Minibinder designs against histidinol-phosphatase

The binder covered a mostly helical surface of a bacterial histidinol-phosphatase, bordered by strand and loop residues. It was 82 residues long and made most of its contacts through its third helix. Nothing here was measured: all structures were computed, and each effect came from comparing the predicted interfaces.

Target sequence: MDQQDLLAFEKFAEYITLEASRIILDAARNDLQVETKSDHTPVTLADRRAEENLRRLIEKEFPEHGIVGEEFGETRPGAEFRWILDPIDGTRALVAGVPQYTVLVALEHQHDSLVGVIHNPGLDRTMIASRGNGTRLNGQPTRVSQTRDIADATVLCSSYSGLMKAHPEQCTRLLSTCRFAPGWGDGFGYMLVAQGCADIMLDWGWNVWDAAPLKVCIEEAGGCFTDWNGTPTIYGNSGLAANPALHRQALEILGDAKS

Starting binder: SRKLRRLRIYLREAQALAEGIPGVRPEDEDRHLQAARQAVRDLRRSPDYDPDDPDARRILNQAEDALAEVQVEVAYRAFKRA

Folding the sequences together gives this model.
Amino acid sequence: MDQQDLLAFEKFAEYITLEASRIILDAARNDLQVETKSDHTPVTLADRRAEENLRRLIEKEFPEHGIVGEEFGETRPGAEFRWILDPIDGTRALVAGVPQYTVLVALEHQHDSLVGVIHNPGLDRTMIASRGNGTRLNGQPTRVSQTRDIADATVLCSSYSGLMKAHPEQCTRLLSTCRFAPGWGDGFGYMLVAQGCADIMLDWGWNVWDAAPLKVCIEEAGGCFTDWNGTPTIYGNSGLAANPALHRQALEILGDAKS
Amino acid sequence: SRKLRRLRIYLREAQALAEGIPGVRPEDEDRHLQAARQAVRDLRRSPDYDPDDPDARRILNQAEDALAEVQVEVAYRAFKRA
Repeated sequence: MDQQDLLAFEKFAEYITLEASRIILDAARNDLQVETKSDHTPVTLADRRAEENLRRLIEKEFPEHGIVGEEFGETRPGAEFRWILDPIDGTRALVAGVPQYTVLVALEHQHDSLVGVIHNPGLDRTMIASRGNGTRLNGQPTRVSQTRDIADATVLCSSYSGLMKAHPEQCTRLLSTCRFAPGWGDGFGYMLVAQGCADIMLDWGWNVWDAAPLKVCIEEAGGCFTDWNGTPTIYGNSGLAANPALHRQALEILGDAKS
Repeated sequence: SRKLRRLRIYLREAQALAEGIPGVRPEDEDRHLQAARQAVRDLRRSPDYDPDDPDARRILNQAEDALAEVQVEVAYRAFKRA
């Protein structure tokens, strides 16, 4: 892959993500009083409309590329290049009027993320990374933190109540050891880690579209992104992002009998 | 009123910065966009902005919509150049 092609993919990813952002912001402003299902239908319509538009733009420019997304599944599963989409990560935040939700877009090549975008429509923040080009937030280079001891670390998780229920021993060890453990979750939390504003983030029980842009964004910011066995992958059922020193320490807490 | 007049000025400044000037070089587009983003943030945090005033809310929403449209245009042009 030459760098000019990679730059073009990066700019395209930004373009389509910003188009999806406009659709989501419009939906968020125009009163979410619609039919209510167990899945909060108004958010579902915004998810579907945003993914439809992302797919339309990809098919127009790259008709041979594959696409996998939360709302419409997979298209062209054998393709060399595959776009991985999660139009709204953090739906509970969107519904609650908390501007923390993000748009997740990645381009995969050879089972790894080549380009990743994490975009926060409510705060107008766009994080973009591609292999060899570093991670930028609104155009400014960012790097993970230099914190070296977990006792000094800010630790993030998308659901601490879920962590306590599913992994009570690991949850207890993390919360009793770290300095600060706020609820800055979902794609937004990984943006904070890639900026060096938080130190460690972990999640589990997710899909490839939750992970795909995160890995390249964290790694190009100088961090480590792995599953809880320490494997660098977007296909794990878990994720752990941190700088290298803290990543090792967090893995010791998380990767006990699970490696 | 004075507050509403100031908000309209901020809107025009944000739109002008986001749209750029004819002939603006590609390398300068990011600076213009960031300046427009800052203008919208300043409008939202301005003591002149009253979130309970429907006209003030409408002006802010218009500024944010204009910024969002220009962000898409800038990103599209950057893609086509690449």

Each design was built on and compared with the baseline, the best design up to that point. Substitutions always refer to the binder.

1. Val72Trp replaced a third-helix valine that sat against the target's Tyr15, Leu18, Glu19 and Arg22. In the prediction, this substitution seemed strongly unfavorable to binding. The variant could not be placed reliably on the target, probably because the indole was too large for a space that fitted valine.

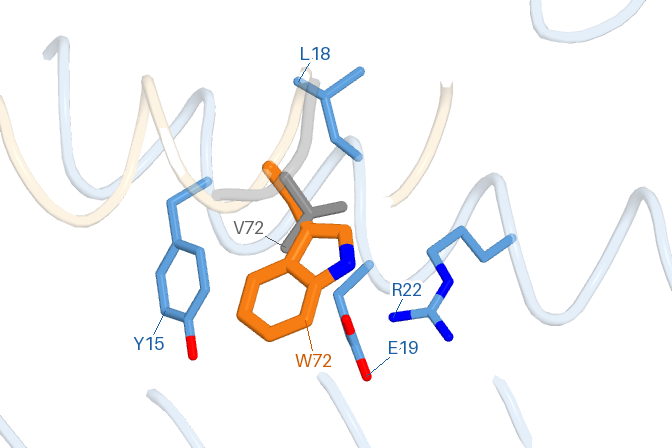
Val72Trp beside target Tyr15, Leu18, Glu19 and Arg22, with the old side chain gray, the new one orange and target residues blue. Dashes in these pictures mark polar contacts in a single prediction; some don't hold up in repeat predictions, and the text doesn't count them.

2. Glu69Lys, Ala75Arg and Ala78Ile were combined in the third helix. Glu69 had grazed the target's Arg22, Ala75 had rested on its Glu14 and Tyr15, and Ala78 on its Lys11. Their joint effect was to weaken predicted binding. Arg75 added a salt bridge to Glu14 and contact with Leu18, and Ile78 stayed on Lys11. However, Lys69 found no lasting partner, while the binder's Val72 lost the target's Arg22 and Ala82 lost its Leu7. The larger side chains may have disturbed the seating of the helix.

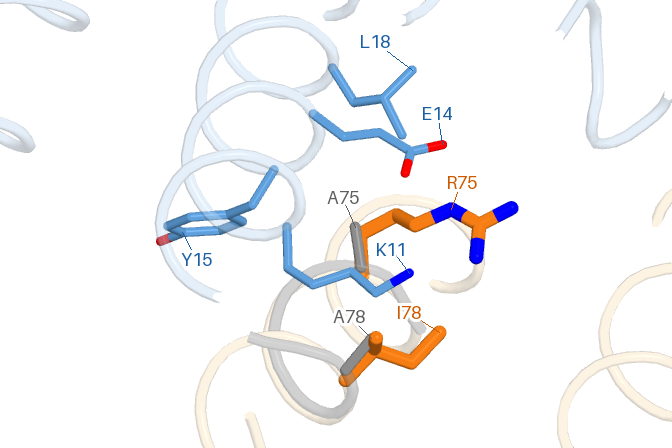
Ala75Arg and Ala78Ile with target Lys11, Glu14, Tyr15 and Leu18.

3. Phe79Glu changed a ring near the end of the third helix that lay among the target's Ala8, Lys11, Phe12, Glu61 and Phe62. All told, the variant was predicted to bind far more weakly, and its position on the target was uncertain. The substitution likely cost aromatic packing while bringing a negative charge close to Glu61.

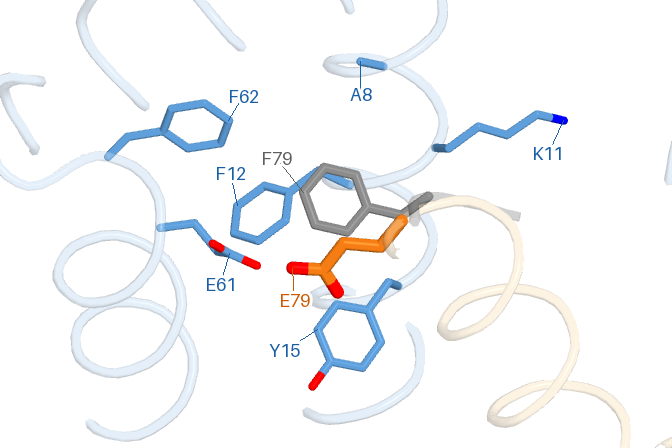
Phe79Glu laid onto the baseline pose, with target Ala8, Lys11, Phe12, Tyr15, Glu61 and Phe62.

4. Ala78Pro altered the alanine resting on the target's Lys11. The computed verdict was much weaker binding than the baseline, with no dependable docking. Proline lacks a backbone amide hydrogen and may have distorted the helix just before the binder's Phe79.

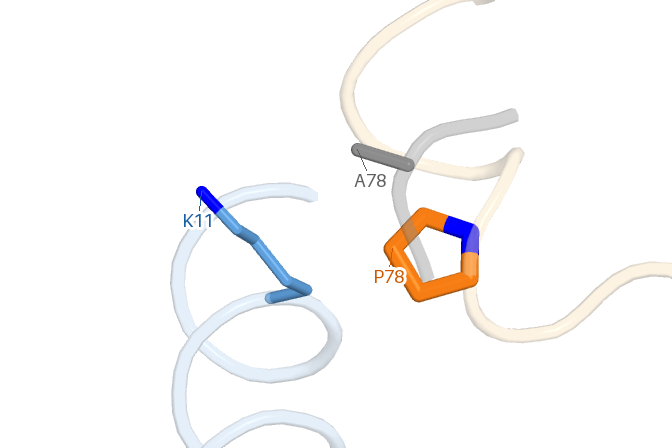
Ala78Pro laid onto the baseline pose, with target Lys11.

5. Arg37Trp, Val72Ile and Phe79Met came together. Arg37, in the second helix, had formed a salt bridge with Asp124 on a target strand; Val72 and Phe79 had occupied the sites around the target's Leu18 and Phe12, respectively. Predicted binding went down sharply, and no clear complex emerged. Losing either the charge pair or the phenyl ring could have contributed.

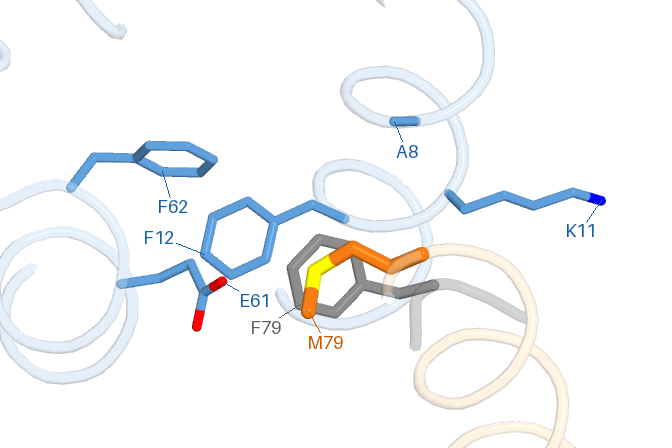
Phe79Met with target Ala8, Lys11, Phe12, Glu61 and Phe62.

6. Gln34Asn and Arg37Leu in the second helix accompanied Tyr76Trp in the third. The old residues had, respectively, brushed the target's Asn138, paired with its Asp124 and leaned on its Tyr15. The variant showed greatly reduced binding in the model, without a trustworthy pose. Leucine could not replace the salt bridge and tryptophan may have crowded Tyr15, but neither was tested alone.

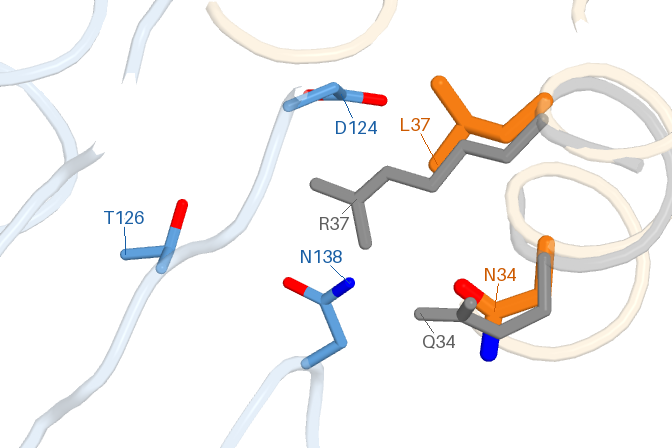
Arg37Leu and Gln34Asn with target Asp124, Thr126 and Asn138.

7. Arg37Tyr, Glu64Tyr and Phe79Met replaced the salt-bridge partners of the target's Asp124 and Arg29, along with the ring beside its Phe12. Placed in the baseline, the set seemed highly unfavorable to predicted binding. The binder's placement became unreliable, plausibly because two charge pairs and an aromatic contact were removed at once.

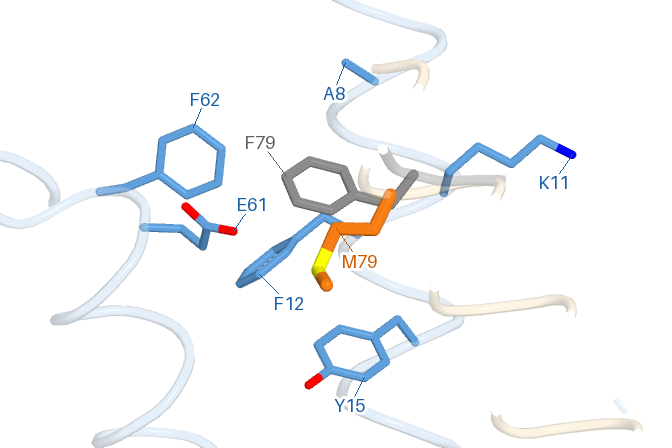
Phe79Met laid onto the baseline pose, with target Ala8, Lys11, Phe12, Tyr15, Glu61 and Phe62.

8. Ala75Arg was tried alone, at the alanine facing the target's Glu14 and Tyr15. What it did to modelled binding was weaken it greatly, leaving no convincing pose. This close approach between helices probably suited a small side chain. Arg75 had docked in design 2, however, and the contacts did not explain why it fared worse alone.

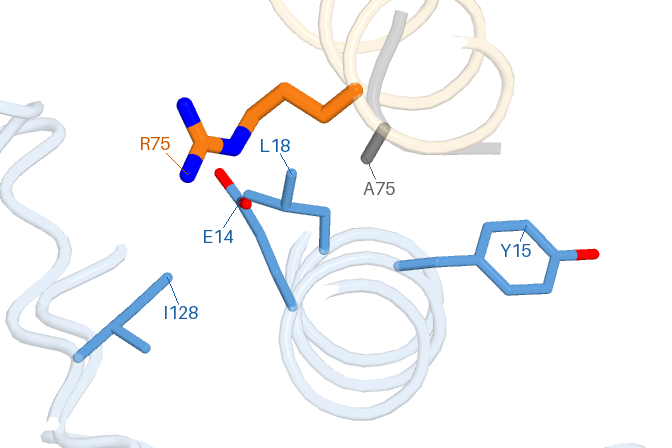
Ala75Arg laid onto the baseline pose, with target Glu14, Tyr15, Leu18 and Ile128.

9. Glu69His, Val72Ile and Phe79Asn changed the light contact with the target's Arg22, the valine over its Leu18 and the ring beside its Phe12. Overall, the variant was expected to bind much more weakly, and its docking was unresolved. Trading a large nonpolar ring for a short amide was a plausible cause, though the three effects could not be separated.

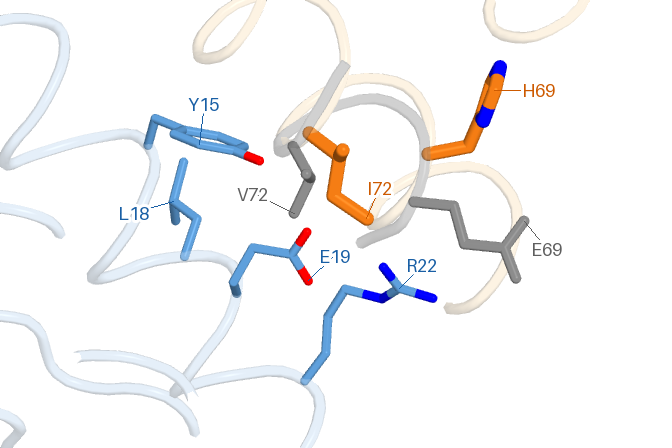
Val72Ile and Glu69His laid onto the baseline pose, with target Tyr15, Leu18, Glu19 and Arg22.

10. Phe79Met was tested by itself, at the site lined by the target's Phe12 and Phe62. The prediction put binding far below the baseline, with no well-defined complex. Methionine is hydrophobic but flexible, so the site appeared to want a flat, rigid ring. This substitution could have sufficed to explain designs 5 and 7, leaving the effects of their other changes unknown.

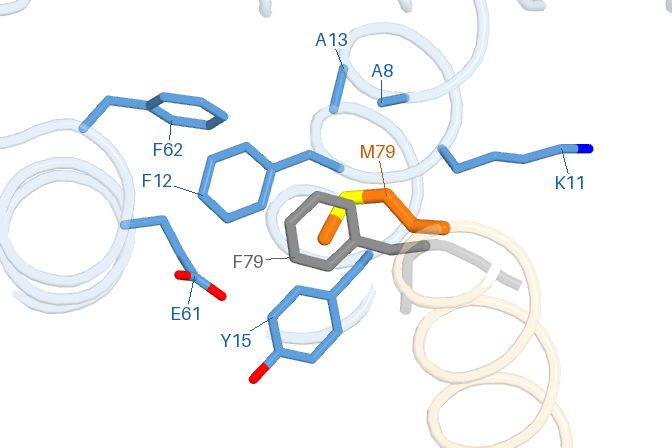
Phe79Met laid onto the baseline pose, with target Ala8, Lys11, Phe12, Ala13, Tyr15, Glu61 and Phe62.

11. Asn61Tyr changed a third-helix residue that lay against the target's Arg29. Predicted binding went up markedly. Tyr61 kept the same partner, but its ring likely offered the arginine a broader surface and perhaps a cation–π interaction. This design became the baseline.

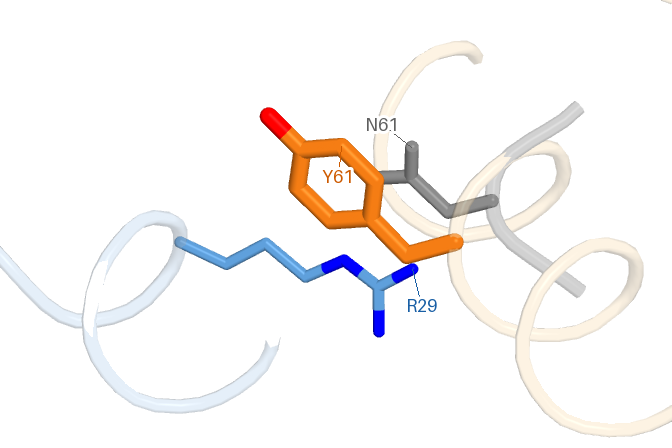
Asn61Tyr with target Arg29.

12. Ala82Arg replaced the binder's last residue, which followed the third helix and touched the target's Ala8. The variant showed much poorer computed binding. The binder adopted a different pose, in which Arg82 made no consistent target contact. A long, charged side chain may have been a poor match for that small nonpolar contact. Ala82 was retained.

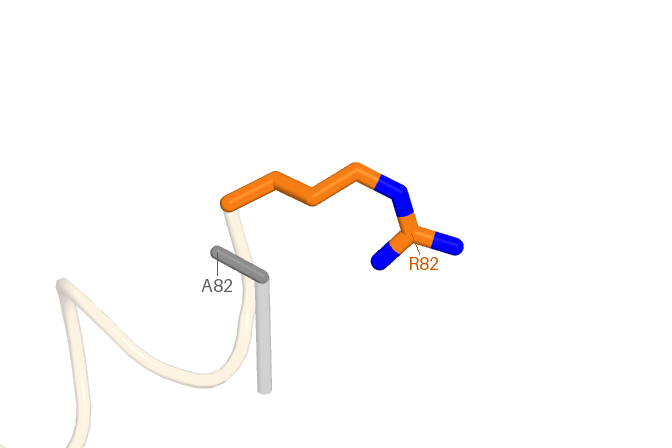
Ala82Arg with the old binder laid onto the new pose, where no target residue was close enough to draw.

13. Gln71Lys, Val72Ile and Val74Ile were combined in the third helix. Gln71 had touched the target's Leu18 and hydrogen-bonded to its Asp124, Val72 had sat among its Tyr15, Leu18, Glu19 and Arg22, and Val74 had lacked a regular partner. Together they seemed favorable to predicted binding. Lys71 stayed on Leu18 and formed a salt bridge with Asp124, Ile72 kept the same neighbors, and Ile74 remained off the interface. The binder's Asp65 lost its salt bridge to the target's Arg29. The new charge pair or slightly fuller packing at 72 may have helped, but neither was isolated. All three substitutions joined the baseline.

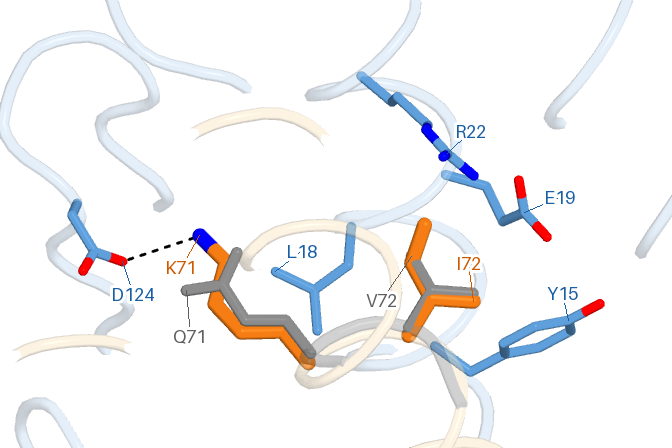
Val72Ile and Gln71Lys with target Tyr15, Leu18, Glu19, Arg22 and Asp124.

14. Phe79Asn replaced the ring held among the target's Ala8, Lys11, Phe12, Glu61 and Phe62. Its effect was to weaken predicted binding. Asn79 touched only Lys11 and Phe12, hydrogen-bonding to the latter's backbone. The binder's Ala75 and Ala78 lost the target's Glu14 and Lys11, respectively, while Ala82 reached Lys11 and Asp65 regained Arg29. The hydrogen bond apparently did not make up for the missing ring, and Phe79 was retained.

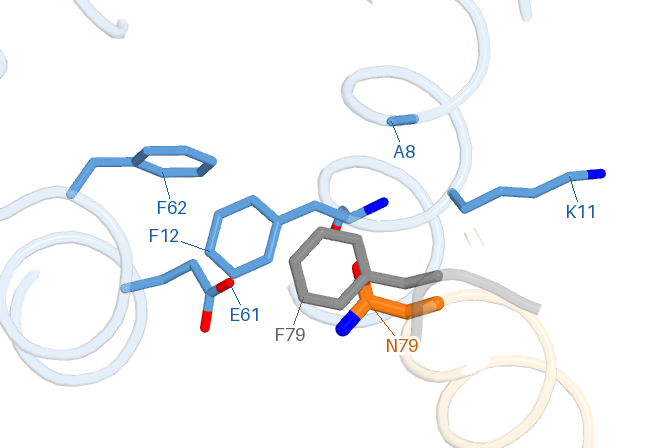
Phe79Asn with target Ala8, Lys11, Phe12, Glu61 and Phe62.

Design 13 was the best overall, carrying Asn61Tyr, Gln71Lys, Val72Ile and Val74Ile. Its interface was modelled with confidence, and it was predicted to bind far better than the starting binder.

Final binder: SRKLRRLRIYLREAQALAEGIPGVRPEDEDRHLQAARQAVRDLRRSPDYDPDDPDARRILYQAEDALAEVKIEIAYRAFKRA

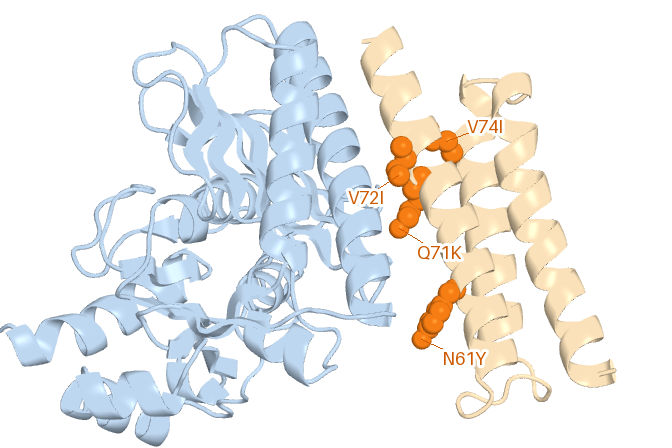
The final complex, with the target pale blue, the binder pale orange and side chains differing from the start as orange spheres.

The predictions favored a helix with an aromatic residue toward each end: Tyr61 on the target's Arg29, and Phe79 beside its Phe12 and Phe62. Between them, they favored valine or isoleucine at binder position 72, over the target's Tyr15 and Leu18. Alanine was preferred over the alternatives tried at binder positions 75, 78 and 82.

The best design also matched the target's charges: Arg37 and Lys71 paired with its Asp124, Glu64 with its Arg29, Asp65 and Glu69 with its Arg22, and Lys80 with its Glu61. None of these pairs was tested singly. The predictions argued most clearly against replacing Phe79, and against tryptophan at 72, proline at 78 and arginine at 75 or 82.